Side chains at the interface of a minibinder and a phasin

The surface our binder covers is mostly helical and largely hydrophobic. It belongs to a phasin family protein from Bauldia, and it combines small alanines with larger aliphatic and aromatic side chains, along with a few polar groups that can form hydrogen bonds.

Here is the target: MPSTPFEIPEQIREMADRTVEQARKAIGQYIDATQKAVADAEGSARTVRDSAADVGRQALAFVEDNVSASFDFAHRVLQARTVEEIAALQREFLTKQMASLSEQGKSLGEMAGRATSEAMSKIKK

And here is the starting binder, 68 residues arranged in two helices: GPTRRERIAELKRKMRGAVRKFSDEMDDLKDAIRDEIDSDDAVEALHDSIDILRGSPAGHDAALIALL

Co-folded model of the target and the binder:
């Protein structure tokens, strides 16, 4: 594919920026409200519930990481000047996100497994 | 005041609405890109980037939370 430069028109860039910013705010507000609801539920937490809350907090942290990575991708695409630059950004993002999702799933699974094992150990006492 | 279940349901409704609005705005953006950019290769690359963003973990996570 030829490396023919182009510039994204300012109107398109502004429209994309507004849309991305509105989505970031909406997601951030939802994450904040979800964390508050989890914290309110922990107000009378027991040891088993404390371990489950740790898994939930880690999952929300991964969601925040994924959101940040996606919007960084969007901003980089808006600065690209060639199709080759966009294709490289797409490959980098997809490769990193696939690896991150695999690691996140493994991390959450291991945390949930430890929480379950700890709960079973305390019940057996 | 509303119960905890009612607060969660309200939060889910707001998030579902935000997801629909984001999806509509991404469709509008794809149309604007097609209308304003003459290079077919550039339009395709930008449309693919939008599709990648909508299918990304962040998009799936937000939609999944809204459905739960």
């Amino acid at each position: 594919m030829p490396s023919t430069p182009f510039e994204i028109p300012e109107q398109i860039r502004e429209m994309a920026d507004r849309t991305v910013e509105q989505a970031r705010k909406a997601i951030g507000q939802y994450i904040d409200a979800t964390q508050k609801a989890v914290a309110d539920a922990e107000g009378s937490a027991r040891t088993v519930r404390d371990s489950a809350a740790d898994v939930g907090r880690q999952a929300l942290a991964f969601v925040e990481d994924n959101v940040s990575a996606s919007f960084d991708f969007a901003h980089r695409v808006l600065q690209a000047r060639t199709v080759e630059e966009i294709a490289a950004l797409q490959r980098e993002f997809l490769t990193k996100q696939m690896a991150s999702l695999s690691e996140q799933g493994k991390s959450l699974g291991e945390m949930a497994g430890r929480a379950t094992s700890e709960a079973m150990s305390k019940i057996k006492k | 005041g509303p119960t905890r279940r009612e607060r969660i349901a309200e939060l889910k409704r707001k998030m579902r609405g935000a997801v629909r609005k984001f999806s509509d705005e991404m469709d509008d953006l794809k149309d604007a890109i097609r209308d304003e950019i003459d290079s077919d290769d550039a339009v395709e690359a930008l449309h693919d980037s939008i599709d990648i963003l909508r299918g990304s973990p962040a998009g799936h996570d937000a939609a999944l939370i809204a459905l739960l």

Every structure here is predicted, and every change in binding is a computer's assessment of such structures rather than a measurement.

The binder's first helix lies along the target from I12 to A33. Its second helix meets target residues that include F73, V77, I86 and F93. Each step makes one swap in the parent, meaning the best design so far.

We begin with D41H, in the second helix, where the aspartate only grazes the target's V83. Predicted binding is sharply reduced, and the parent stays. The variant cannot be placed reliably on the target, and such a light original contact does not explain so large a loss.

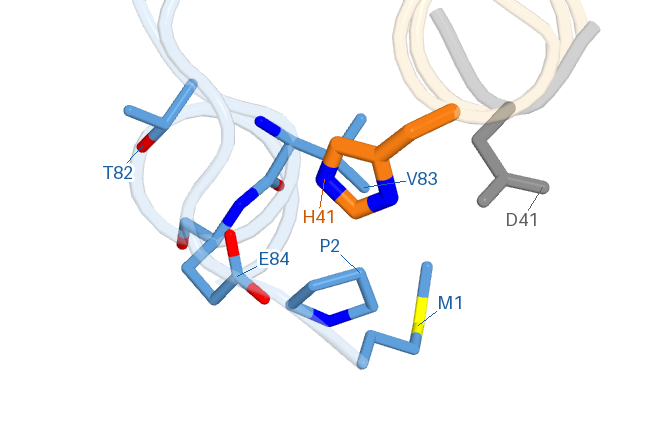
D41H overlaid on the parent's pose near target T82, V83 and E84, with the old side chain gray, the new one orange and target residues blue. Only one of the repeated predictions is pictured each time, with dashes for its possible hydrogen bonds; the description keeps to bonds found in a majority of the models.

In the first helix, E36F replaces a glutamate that rests against the target's I12. This variant is predicted to bind far more weakly, so we leave it. No dependable arrangement of the complex emerges. A phenyl ring seems a natural partner for isoleucine, and the cause remains unclear.

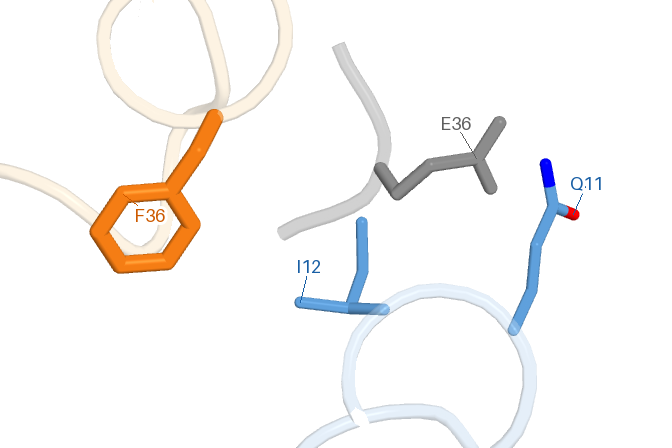
E36F overlaid on the parent's pose, beside target Q11 and I12.

Next, I65A shortens a second-helix isoleucine that touches the target's Y30. Predicted binding is essentially unchanged, and we keep the parent. The alanine makes no lasting contact with the target, which suggests that the isoleucine's contact contributes little in this design.

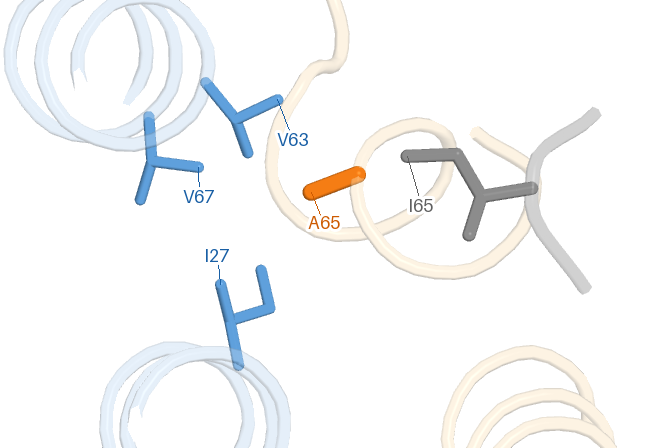
I65A, with the parent overlaid on the new pose and target I27, V63 and V67 drawn.

With F22L we go to the middle of the first helix, where the ring lies against the target's T19 and A23. The modelled interface deteriorates badly, and phenylalanine stays. The variant has no trustworthy pose. A plausible reading is that those small target side chains leave room that a broad ring fills better than leucine can.

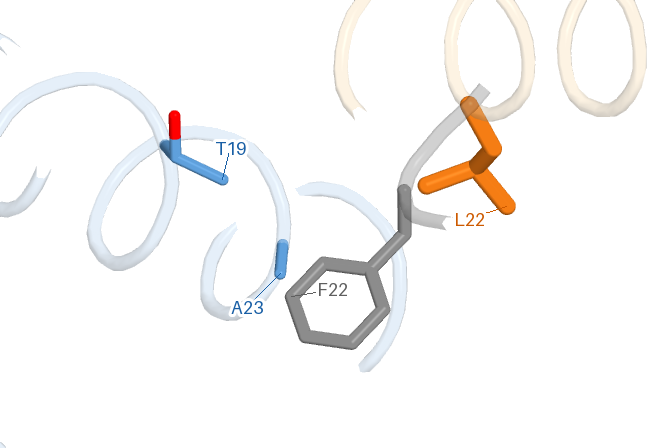
F22L overlaid on the parent's pose, beside target T19 and A23.

Now consider D61I. This second-helix aspartate touches the target's V63 and hydrogen-bonds to its N66. The variant is predicted to bind more tightly and becomes the parent. The isoleucine itself only brushes target I27 and Y30, but contacts appear elsewhere: binder R4 hydrogen-bonds to the backbone of target A37, binder A18 meets target Y30, and binder H60 meets target N66. Removing a charge from hydrophobic surroundings may let the whole binder settle differently.

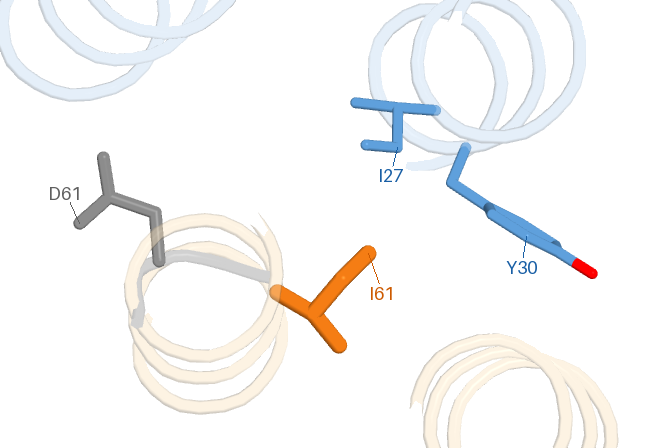
D61I, with the earlier binder overlaid on the new pose near target I27 and Y30.

Next door, H60Y replaces a histidine that lies against the target's N66 and V67, with hydrogen bonds to the N66 backbone and to target S70. The swap is predicted to be tolerated, without a gain to carry forward. Tyrosine touches all those residues and hydrogen-bonds to target Q97 instead, so the exchange may be roughly even.

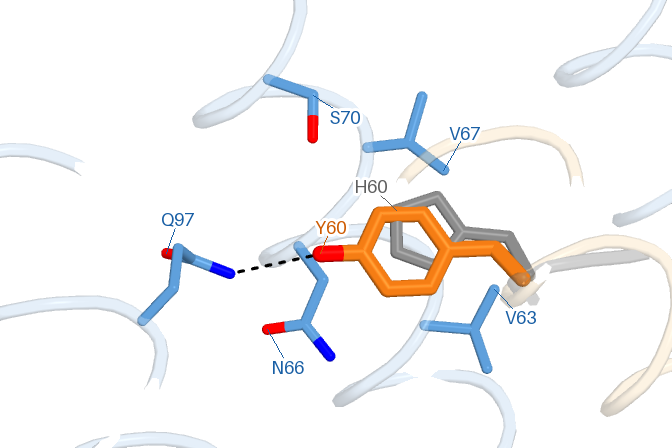
H60Y among target V63, N66, V67, S70 and Q97.

Near the start of the first helix, R4K changes the arginine that bonds to the backbone of target A37 and leans on target A41. Predicted binding hardly moves, and arginine remains. Lysine keeps the charge but only skims target D40, so the backbone hydrogen bond appears dispensable.

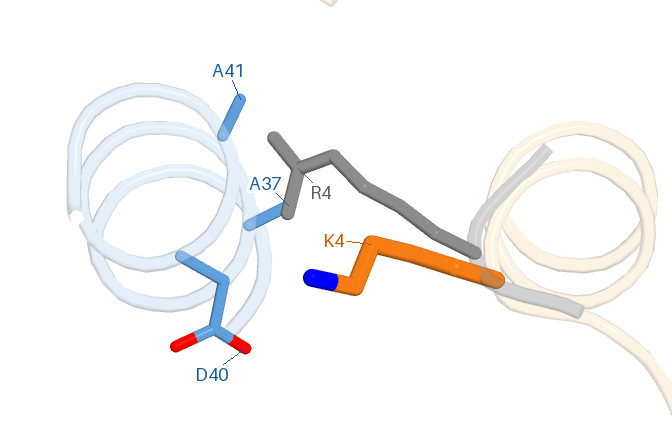
R4K near target A37, D40 and A41.

We return to the glutamate beside target I12 with E36Y. The modelled interface is about as good as before, and the parent stands. Tyrosine keeps the I12 contact. Ring size alone therefore cannot explain the phenylalanine result; the hydroxyl or the different parent could matter, and we cannot separate the two.

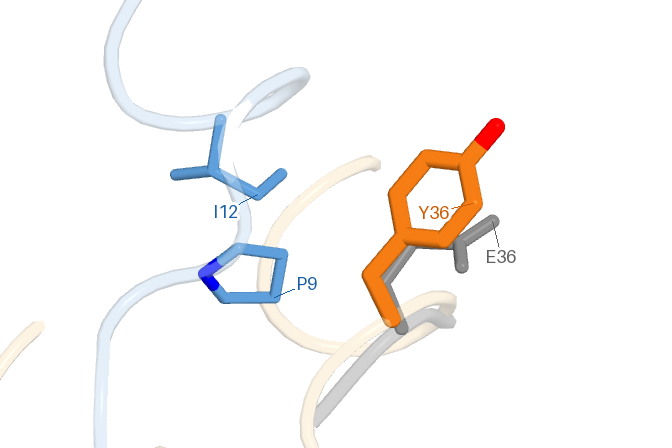
E36Y beside target P9 and I12.

L46P alters a second-helix leucine that sits against the target's I86. This swap is predicted to be severely damaging and is dropped. No reliable bound position is found. Proline lacks the amide hydrogen that a helix uses for hydrogen bonding, so it may distort the backbone while also removing leucine's hydrophobic bulk.

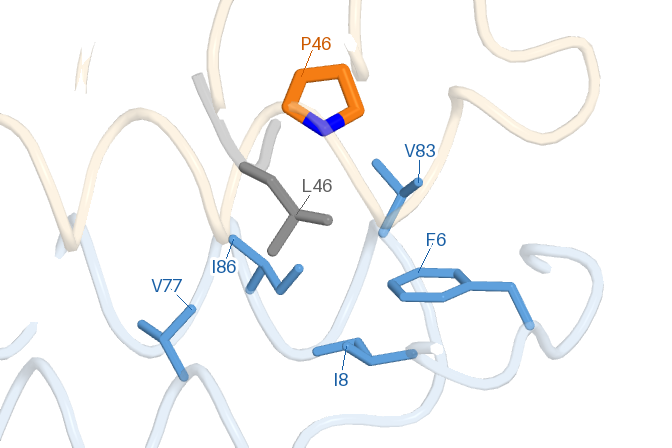
L46P overlaid on the parent's pose, among target F6, I8, V77, V83 and I86.

Further along that helix, P57Y replaces a proline that, in this parent, touches target I27. The modelled interface improves greatly, and this variant is our new parent. Tyrosine nestles against target A23, I27 and F71 and hydrogen-bonds to the A23 backbone. Filling this hydrophobic site, perhaps with a more regular helix, seems to outweigh the loss of binder A32's contact with target M15 and binder S56's hydrogen bond to target S70.

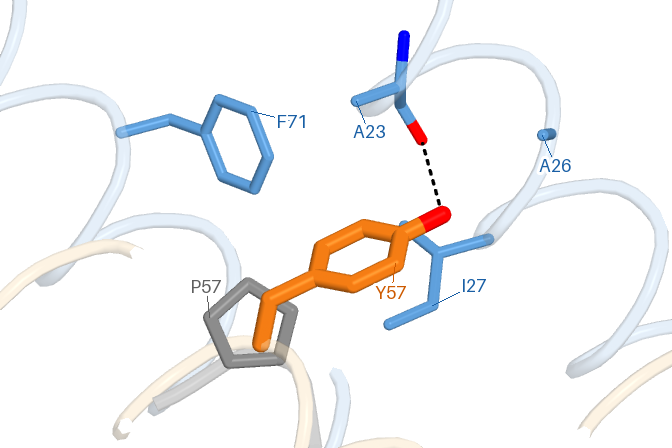
P57Y among target A23, A26, I27 and F71.

E36D shortens the glutamate against target I12 while keeping its charge. Predicted binding stays about level, so glutamate is retained. Aspartate still reaches I12, suggesting that this contact does not demand a particular length.

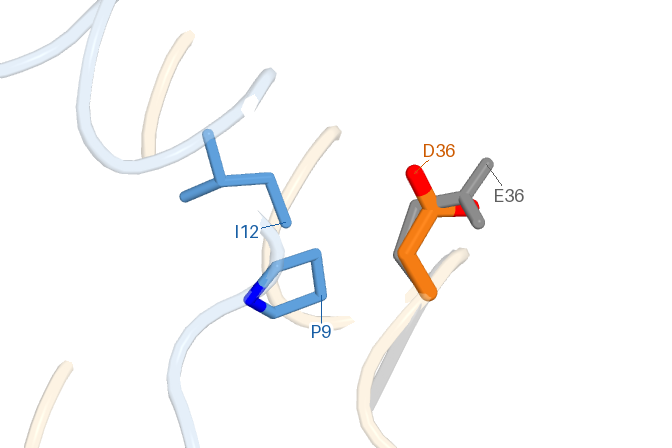
E36D next to target P9 and I12.

In the second helix, S49P replaces a serine that touches the target's F73 and V77 and hydrogen-bonds to its Q90. The swap is predicted to be neutral and is not kept. Proline touches target F73, V77 and I86, while Q90 loses its hydrogen bonds to this position and to the backbone of binder A45. Added hydrophobic contact may offset that loss. The cost of a helical proline evidently depends on its setting.

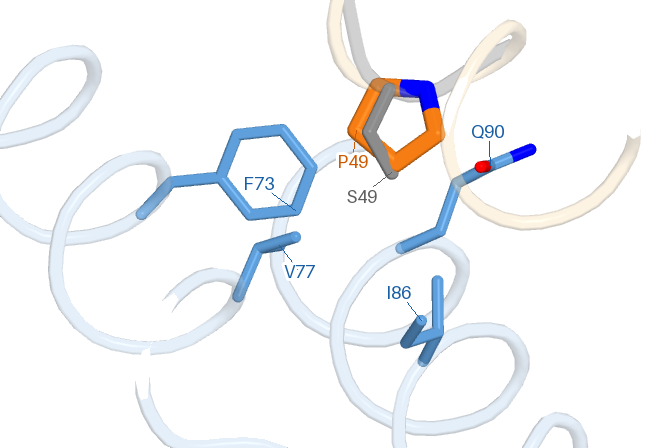
S49P among target F73, V77, I86 and Q90.

A42L enlarges an alanine that meets target F6 early in the second helix. The variant is predicted to bind about as tightly as the parent, which we keep. Leucine adds target V83, and binder A32 regains target M15. The extra contacts bring no clear benefit, perhaps because they lie toward the rim.

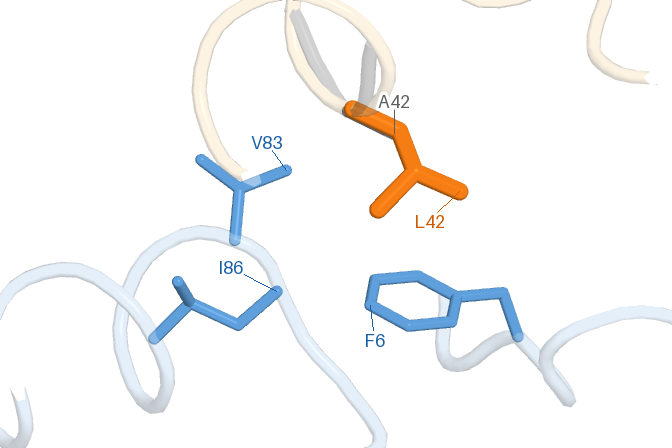
A42L near target F6, V83 and I86.

Beside it, D41N turns the aspartate that grazes target V83 into an amide. Predicted binding is effectively unchanged, as is our parent. Asparagine makes the same faint contact, so the negative charge seems unnecessary here. The histidine result may reflect that side chain's shape or the earlier parent.

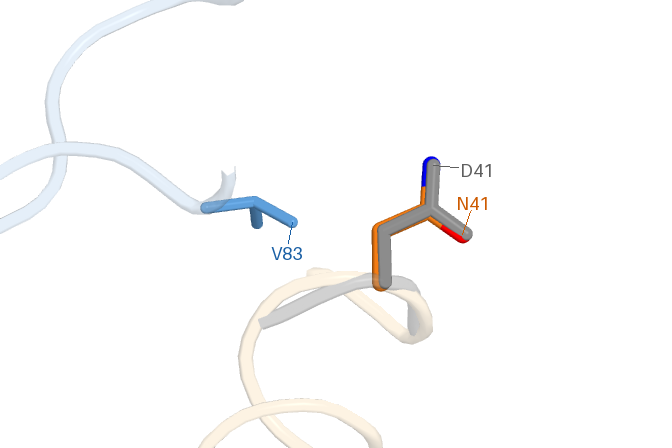
D41N beside target V83.

At the end of the second helix, L67M changes a leucine in contact with target T34, A59 and L60. The modelled interface holds steady, and leucine stays. Methionine reaches the same residues, as we might expect from a hydrophobic side chain of similar size.

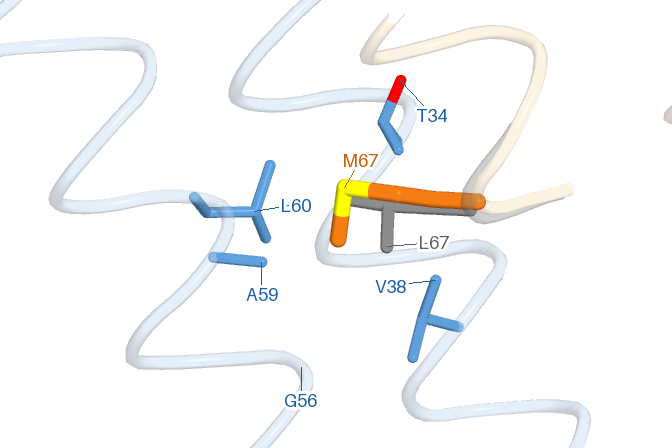
L67M among target T34, V38, G56, A59 and L60.

R4E reverses the charge of the arginine that bonds to target A37's backbone and touches target A41. The reversal is predicted to be tolerated, though it is not adopted. Glutamate makes only glancing contact with target D40, A41 and S44. Together with the lysine result, this suggests that charge matters little here.

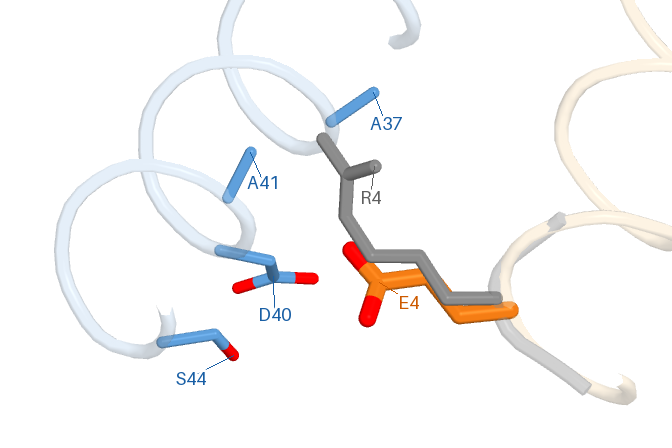
R4E near target A37, D40, A41 and S44.

Y57M replaces the tyrosine that lies against target A23, I27 and F71 and bonds to the A23 backbone. Predicted binding is much the same, and tyrosine stays. Methionine keeps I27 and F71 without the hydrogen bond. The earlier gain therefore probably comes from hydrophobic reach, the removal of proline, or both.

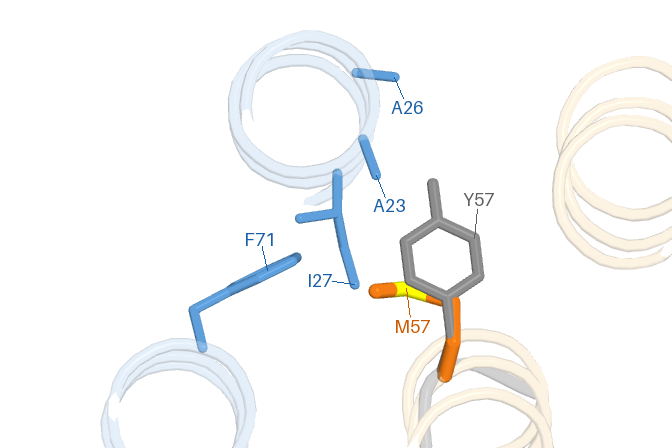
Y57M among target A23, A26, I27 and F71.

The best design overall carries D61I and P57Y, and it is predicted to bind far more tightly than the start, with a confidently modelled interface.

Its sequence is: GPTRRERIAELKRKMRGAVRKFSDEMDDLKDAIRDEIDSDDAVEALHDSIDILRGSYAGHIAALIALL

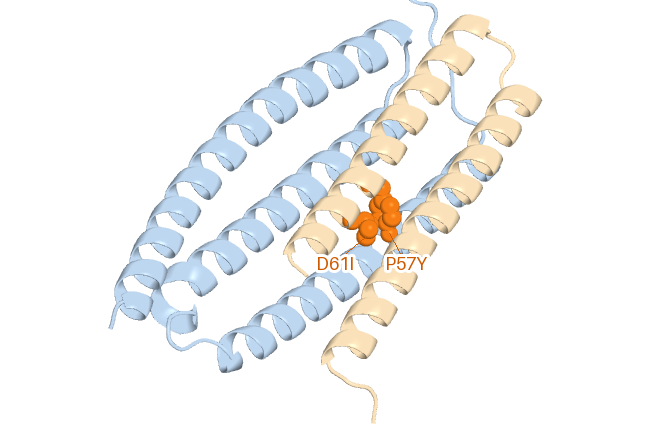
The final complex, with the target pale blue, the binder pale orange and the side chains from D61I and P57Y as orange spheres.

So what does this target want? The predictions favor hydrophobic side chains facing the region around its I27 and F71: a large one, tyrosine or methionine, at binder position 57, and isoleucine over aspartate at 61. They favor keeping binder F22 against target T19 and A23, and binder L46 against target I8 and I86. Binder I52, L53 and L64 extend the modelled hydrophobic face, although no swap tests them. Binder position 60 accepts histidine or tyrosine, both rings that can hydrogen-bond, and 67 accepts leucine or methionine.

Binder positions 4, 42, 49 and 65 tolerate the swaps tried, and several individual hydrogen bonds can go at little predicted cost. The predictions argue against leucine at 22 and proline at 46 or 57. They also warn against histidine at 41 and phenylalanine at 36, though both are tried only in the starting design, and other side chains there are tolerated in later parents.